The target is a translation initiation factor from Bacteroidota.

Target sequence: MKKKKRITIYTDEPEYNQENEAQDLSPAEQNLFVCLDKKNRGGKVVTLVQRFVGSDEEIESLCKSLKQFCGVGGSVKDQEIIIQGDQRDKISTFLTKKKYPHKVR

Starting minibinder sequence: MKLTDEQRRIVRTFAENREYYQEVLAEFIEEHGEPGENVDEGTEEGRIVRTTRLFVDILDEYADEAATAEDLIALDAAQ

All structures here are computer models, and the effects on binding are predicted from them rather than measured.

The first step combines p.Glu30Lys, p.Glu34Leu and p.Arg53Asn in the binder, and predicted affinity turns out far lower. Glu30, in helix 1, forms a salt bridge with target Lys97, whereas Lys30 finds no steady partner. Loop residue 34 trades its hydrogen bond to target Ser65 for packing against Ser65 and Phe94, and Asn53, in helix 2, gains a hydrogen bond to target Gln68. Removing acids beside the target's lysines is a plausible cost, but the changes are not separated here. The starting design remains the current lead.

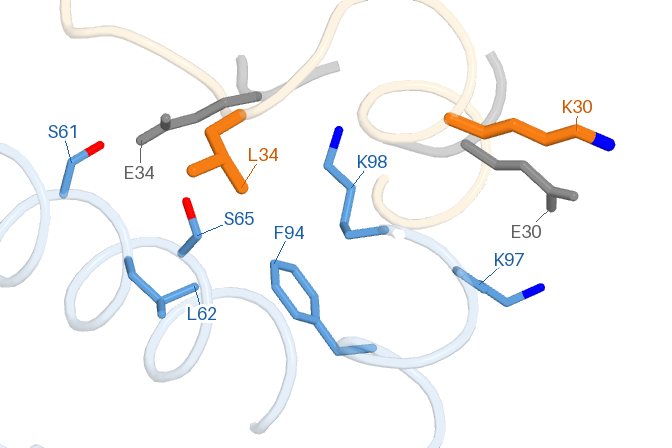
Changes p.Glu34Leu and p.Glu30Lys near target Ser65, Phe94, Lys97 and Lys98, with old side chains gray, new ones orange and target residues blue. Each close-up shows one of several predicted models, with close polar atoms joined by dashes; the text follows the consensus of the predictions, so the two can differ.

Next comes p.Glu30Asp, which improves predicted affinity. The shorter acid keeps the salt bridge to target Lys97, and neighboring binder Ile29 gains contact with target Phe69. Perhaps the shorter link lets helix 1 settle more snugly. This variant becomes the current lead.

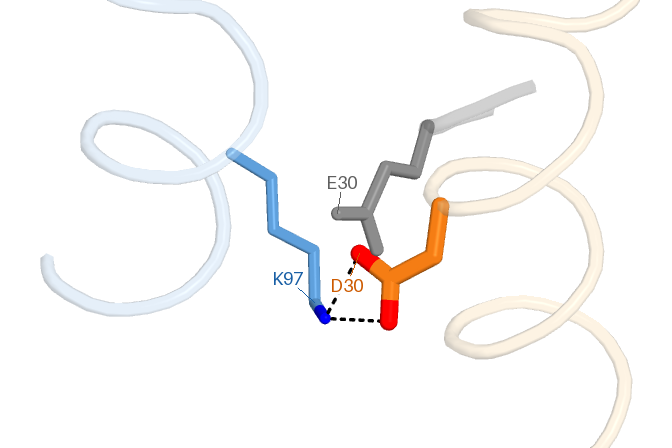
Change p.Glu30Asp beside target Lys97.

Together, p.Leu25Tyr, p.Ala26Lys and p.Ile29Arg in helix 1 are likely a large setback. Tyr25 still lies against target Gln68 and Phe69, adding a hydrogen bond to Gln68, and Lys26 still touches Phe69. Arg29, however, loses Phe69 and brings its positive charge close to target Lys98, which loses its salt bridge with binder Glu34. Repulsion may therefore contribute, though no single change can be blamed. None is kept.

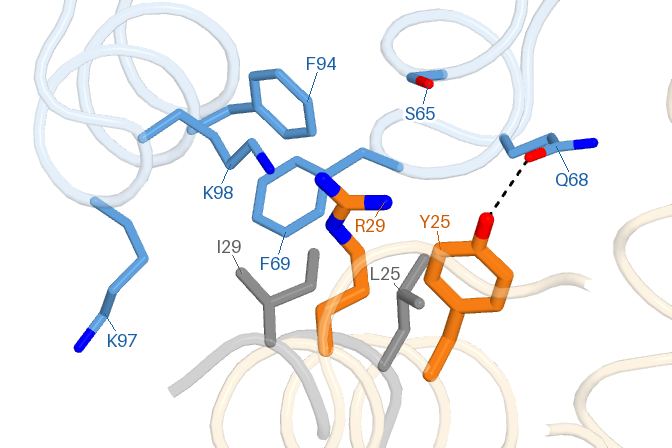
Changes p.Ile29Arg and p.Leu25Tyr with target Gln68, Phe69, Phe94 and Lys98.

The variant with only p.Glu34Leu added to the current lead shows poorer predicted binding. Here Glu34 rests against target Phe94 and Lys98, hydrogen bonds to Ser65 and forms a salt bridge with Lys98. Leucine preserves only the packing, and binder Ile29 also loses target Phe69. The carboxylate appears to be the valuable part, and Glu34 stays.

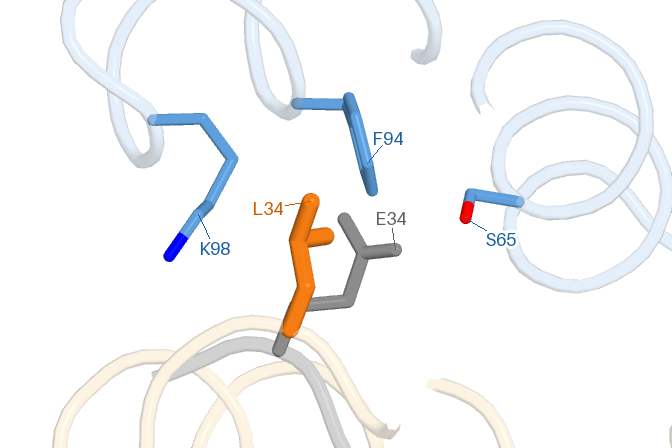
Change p.Glu34Leu among target Ser65, Phe94 and Lys98.

With p.Asp57Glu in helix 2, the modelled association seems to hold. Asp57 forms a salt bridge with target Lys64, while the longer glutamate only grazes it, and binder Val56 loses contact with the same lysine. That pairing may contribute little, as is common for salt bridges competing with water. The current lead keeps Asp57.

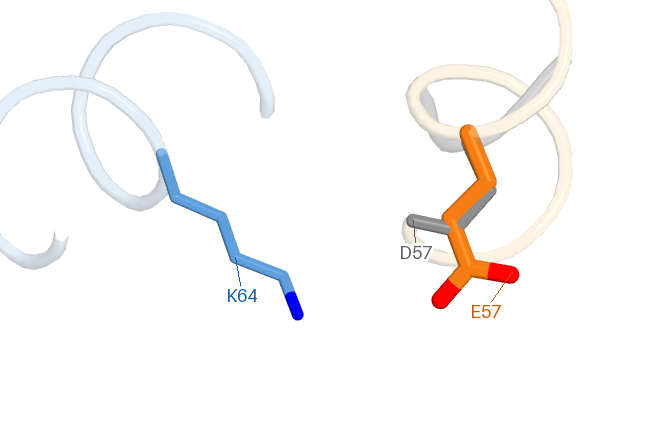
Change p.Asp57Glu next to target Lys64.

According to the prediction, p.Ile29Val makes the binder worse at holding the target. Valine touches target Phe69 and Phe94 just as isoleucine does, so the contacts alone do not explain the drop. Being one carbon smaller, it may fill the space by those rings less completely. Ile29 is retained.

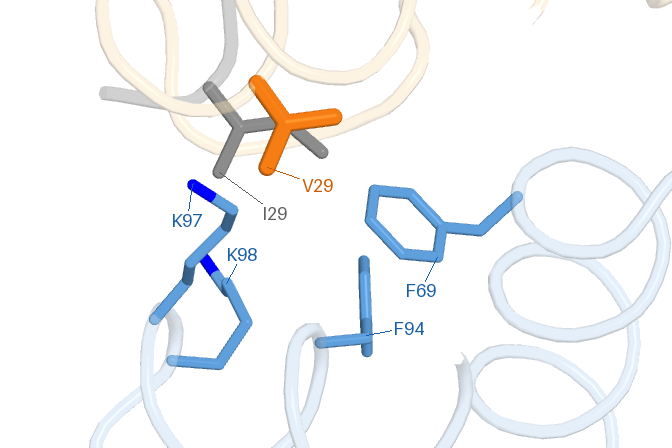
Change p.Ile29Val with target Phe69, Phe94, Lys97 and Lys98.

Following p.Ala26Lys, p.Ile29Met and p.Ala67Leu, computed affinity comes out much lower. In the current lead, Ala26 and Ile29 meet target Phe69, Ile29 also reaches Phe94, and loop residue Ala67 makes a backbone hydrogen bond to target Gly73 while touching Gln84. The variant cannot be placed reliably on the target, so its contacts are unknown. Crowding where the alanines were is only a guess, and all three changes are dropped.

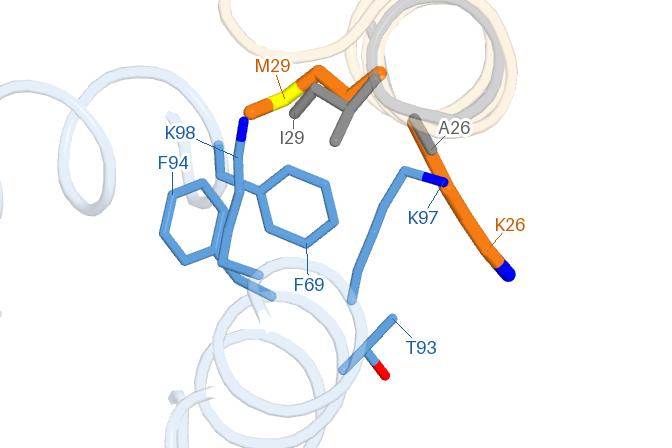
Changes p.Ile29Met and p.Ala26Lys near target Phe69, Phe94, Lys97 and Lys98.

The combination of p.Phe14Leu, p.Thr52Ile and p.Asp60Phe sharply weakens predicted affinity. Beforehand, Phe14 in helix 1 covers target Gly71, while in helix 2 Thr52 touches target Gln68 and Asp60 pairs with target Lys67. Again the model gives no trustworthy arrangement of the complex. Phenylalanine cannot replace a salt bridge, but the other changes could matter as much. The current lead stands.

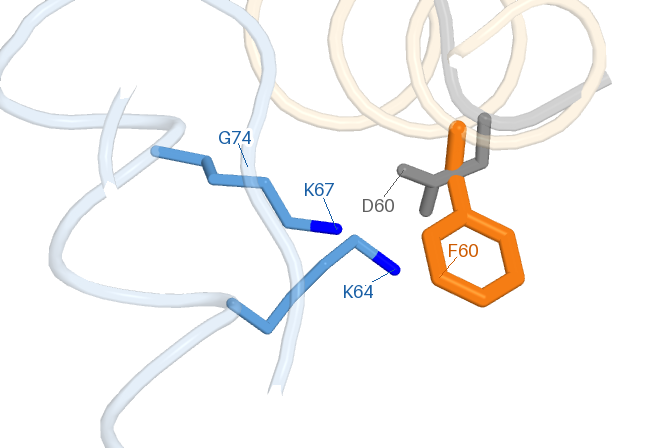
Change p.Asp60Phe, with the variant laid onto the earlier design's pose, near target Lys64, Lys67 and Gly74.

The change p.Tyr20Arg in helix 1 is likely an improvement. Neither side chain makes a lasting contact with the target. The difference appears in helix 2, where binder Asp60 gains a salt bridge to target Lys64. The effect is presumably indirect, and the contacts do not show how it travels. Arg20 joins Asp30 in the current lead.

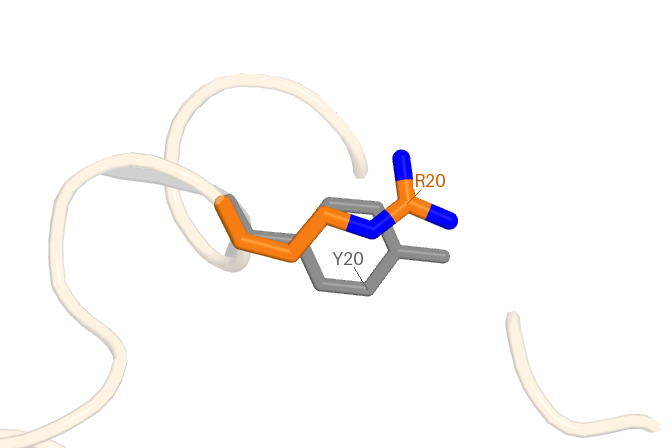
Change p.Tyr20Arg, with no target residue close enough to draw.

On this new background, the p.Ile29Val variant shows much poorer predicted binding. This time valine keeps target Phe94 but loses Phe69. Both attempts suggest that isoleucine's extra reach helps it engage the two rings fully, and it stays.

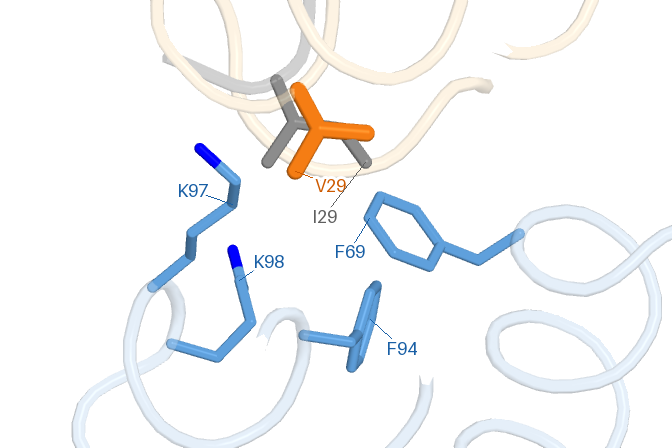
Change p.Ile29Val beside target Phe69, Phe94, Lys97 and Lys98.

With p.Gln22Val in helix 1, the modelled association seems to deteriorate badly. Gln22 hydrogen bonds to the backbone of target Cys70. Valine, short and nonpolar, cannot do so and merely brushes target Phe69 and Lys90, while binder Leu25 slips off Phe69. The glutamine probably helps hold the helix in register, and it is kept.

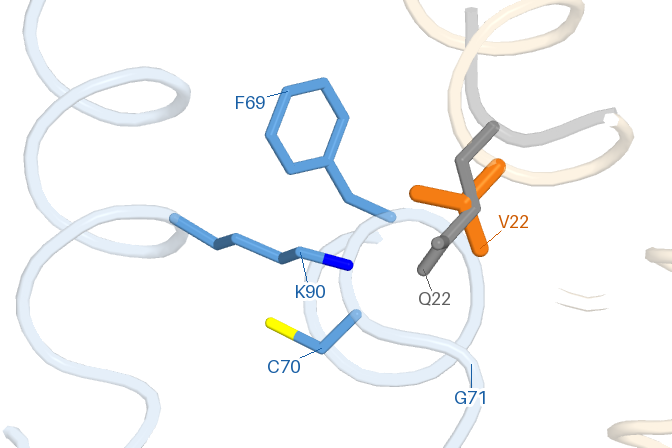
Change p.Gln22Val with target Phe69, Cys70, Gly71 and Lys90.

According to the prediction, p.Ala67Gly leaves the binder about as good at holding the target. Losing the methyl group removes the contact with target Gln84, but the hydrogen bond to target Gly73 runs between backbones and survives. Binder Leu59 also gains contact with Gly73, which may compensate. The current lead is unchanged.

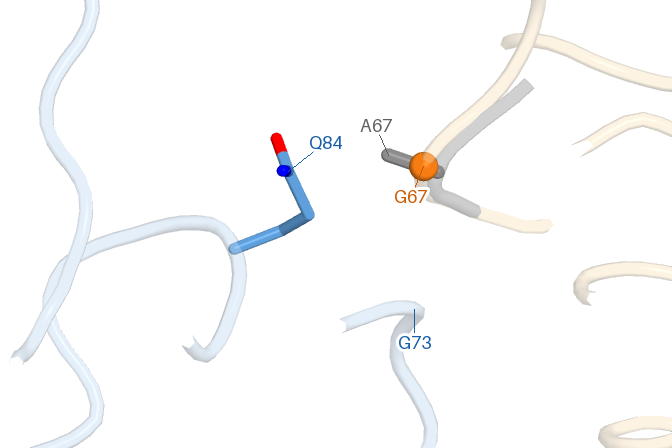
Change p.Ala67Gly near target Gly73 and Gln84.

Predicted affinity following p.Ala26Met turns out far lower. Alanine touches only target Phe69, whereas methionine also reaches Phe94 and Lys97, and binder Glu34 loses its contact with Phe94. More contact need not mean a better fit, and the long side chain may wedge apart surfaces that already meet. The change is discarded.

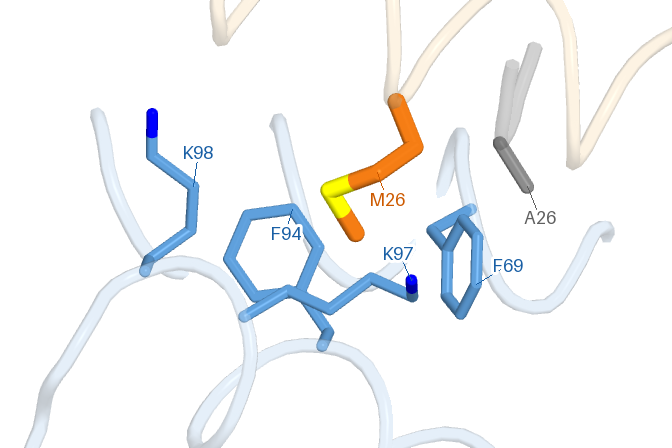
Change p.Ala26Met among target Phe69, Phe94, Lys97 and Lys98.

At the same position, p.Ala26Tyr greatly weakens computed affinity. Tyrosine keeps target Phe69 and adds Lys97, but binder Leu25 and Ile29 both come away from Phe69, and Glu34 from target Phe94. The ring seems to make room for itself at its neighbors' expense, so Ala26 remains.

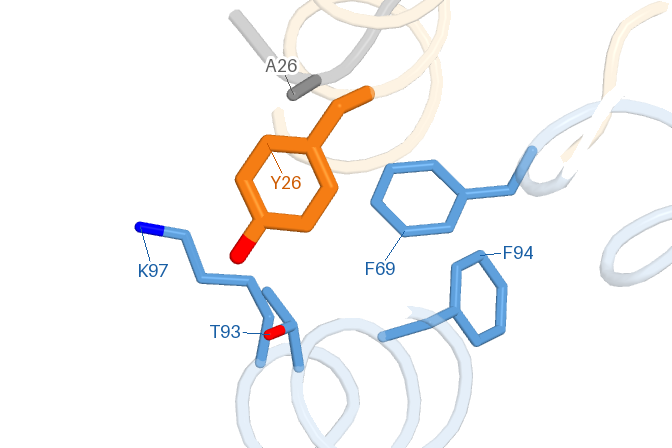
Change p.Ala26Tyr with target Phe69, Thr93, Phe94 and Lys97.

The next step, p.Ala26Thr, is likely a setback. Threonine only skims target Phe69 and Lys97. Although binder Ile29 gains Lys97, Gln22 loses its hydrogen bond to target Cys70, and Leu25 loses target Gln68 and Phe69. Even a modest branched side chain apparently disturbs the close approach that alanine allows, and it is not adopted.

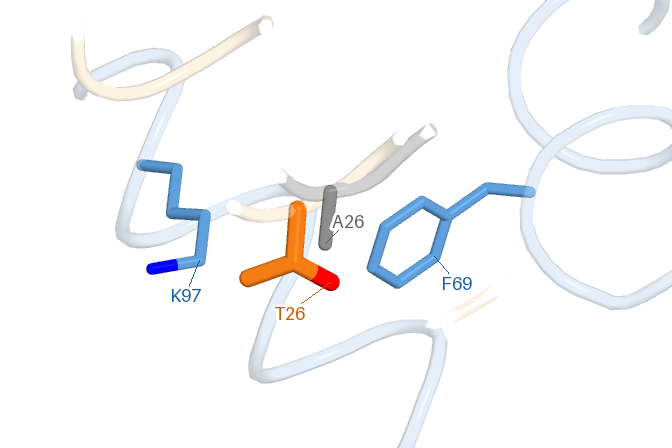
Change p.Ala26Thr beside target Phe69 and Lys97.

The p.Phe14Ile variant shows poorer binding in the model. Phe14 lies over target Gly71, where the absence of a side chain leaves backbone accessible to a flat ring, and isoleucine makes no stable contact. New contacts appear elsewhere, including a hydrogen bond from the backbone of binder Val49 to target Gln68. However, binder Gln22, Glu34 and Asp60 lose their polar links to target Cys70, Lys98 and Lys64, respectively. The ring may help seat the whole interface, and it stays.

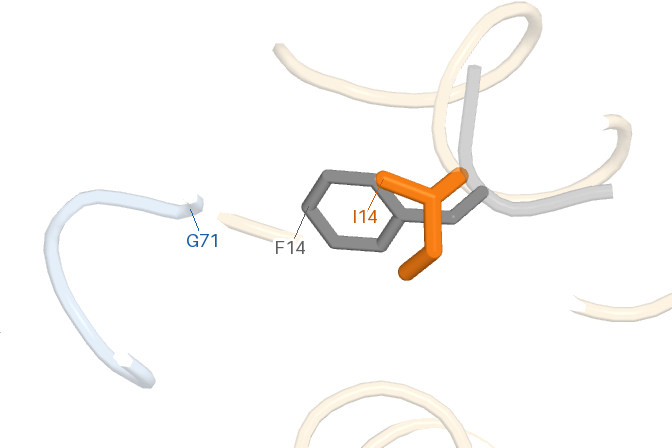
Change p.Phe14Ile next to target Gly71.

With p.Leu25Phe, p.Arg53Met and p.Ala67Gly together, the predicted association seems to improve. Phe25 lies against target Gln68 and Phe69, as leucine did. Met53 only grazes Gln68, where arginine was packed, and Gly67 keeps the backbone bond to target Gly73 while giving up Gln84. Binder Glu34 and Thr52 lose target Phe94 and Gln68, respectively, so the contacts offer no clear reason for the gain. Because p.Ala67Gly alone is about neutral, the benefit probably involves Phe25, Met53 or the combination; aromatic packing against Phe69 is one untested possibility. All three enter the current lead.

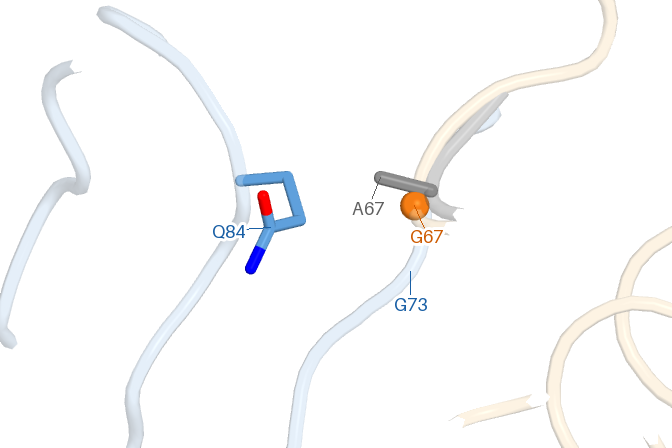
Change p.Ala67Gly with target Gly73 and Gln84.

This design is the best overall and is predicted to bind far better than the start. It carries p.Tyr20Arg, p.Leu25Phe, p.Glu30Asp, p.Arg53Met and p.Ala67Gly.

Final sequence: MKLTDEQRRIVRTFAENRERYQEVFAEFIDEHGEPGENVDEGTEEGRIVRTTMLFVDILDEYADEAGTAEDLIALDAAQ

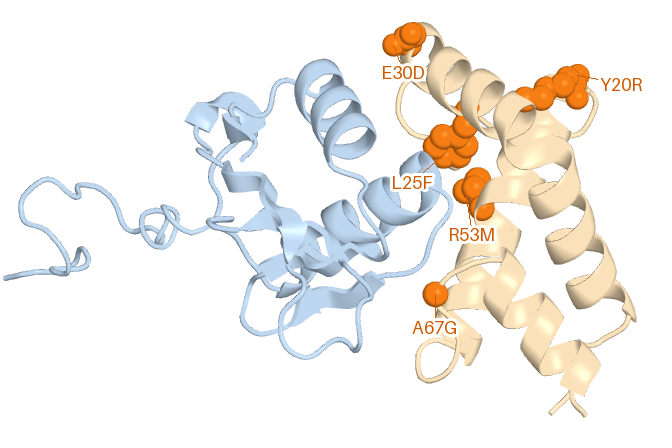
The final complex, with the target pale blue, the binder pale orange and side chains that differ from the start as orange spheres.

For this target, the predictions favor a closely fitted hydrophobic patch against target Phe69 and Phe94. On the binder, that means a small alanine at 26, isoleucine rather than valine at 29, and a sizeable nonpolar residue at 25, phenylalanine in the best design. They also favor an aromatic ring at 14 over target Gly71 and a glutamine at 22 that reaches the backbone of target Cys70. Binder Arg18, Phe55, Val56 and Leu59 add contacts along the target stretch from Lys67 to Gly73, though none is varied here. Binder position 67 bonds through its backbone and accepts alanine or glycine.

Around that patch, the predictions favor binder acids facing the target's lysines: Asp30 for Lys97, Glu34 for Lys98, and Asp60 for Lys64 and Lys67, with either acid tolerated at 57. They argue against enlarging position 26, trimming 14 or 29, or making 22 or 34 nonpolar. Positive charge facing target Lys97 and Lys98 also looks unfavorable, although that evidence comes only from combined changes, while arginine at binder position 20, off the interface, is predicted to help.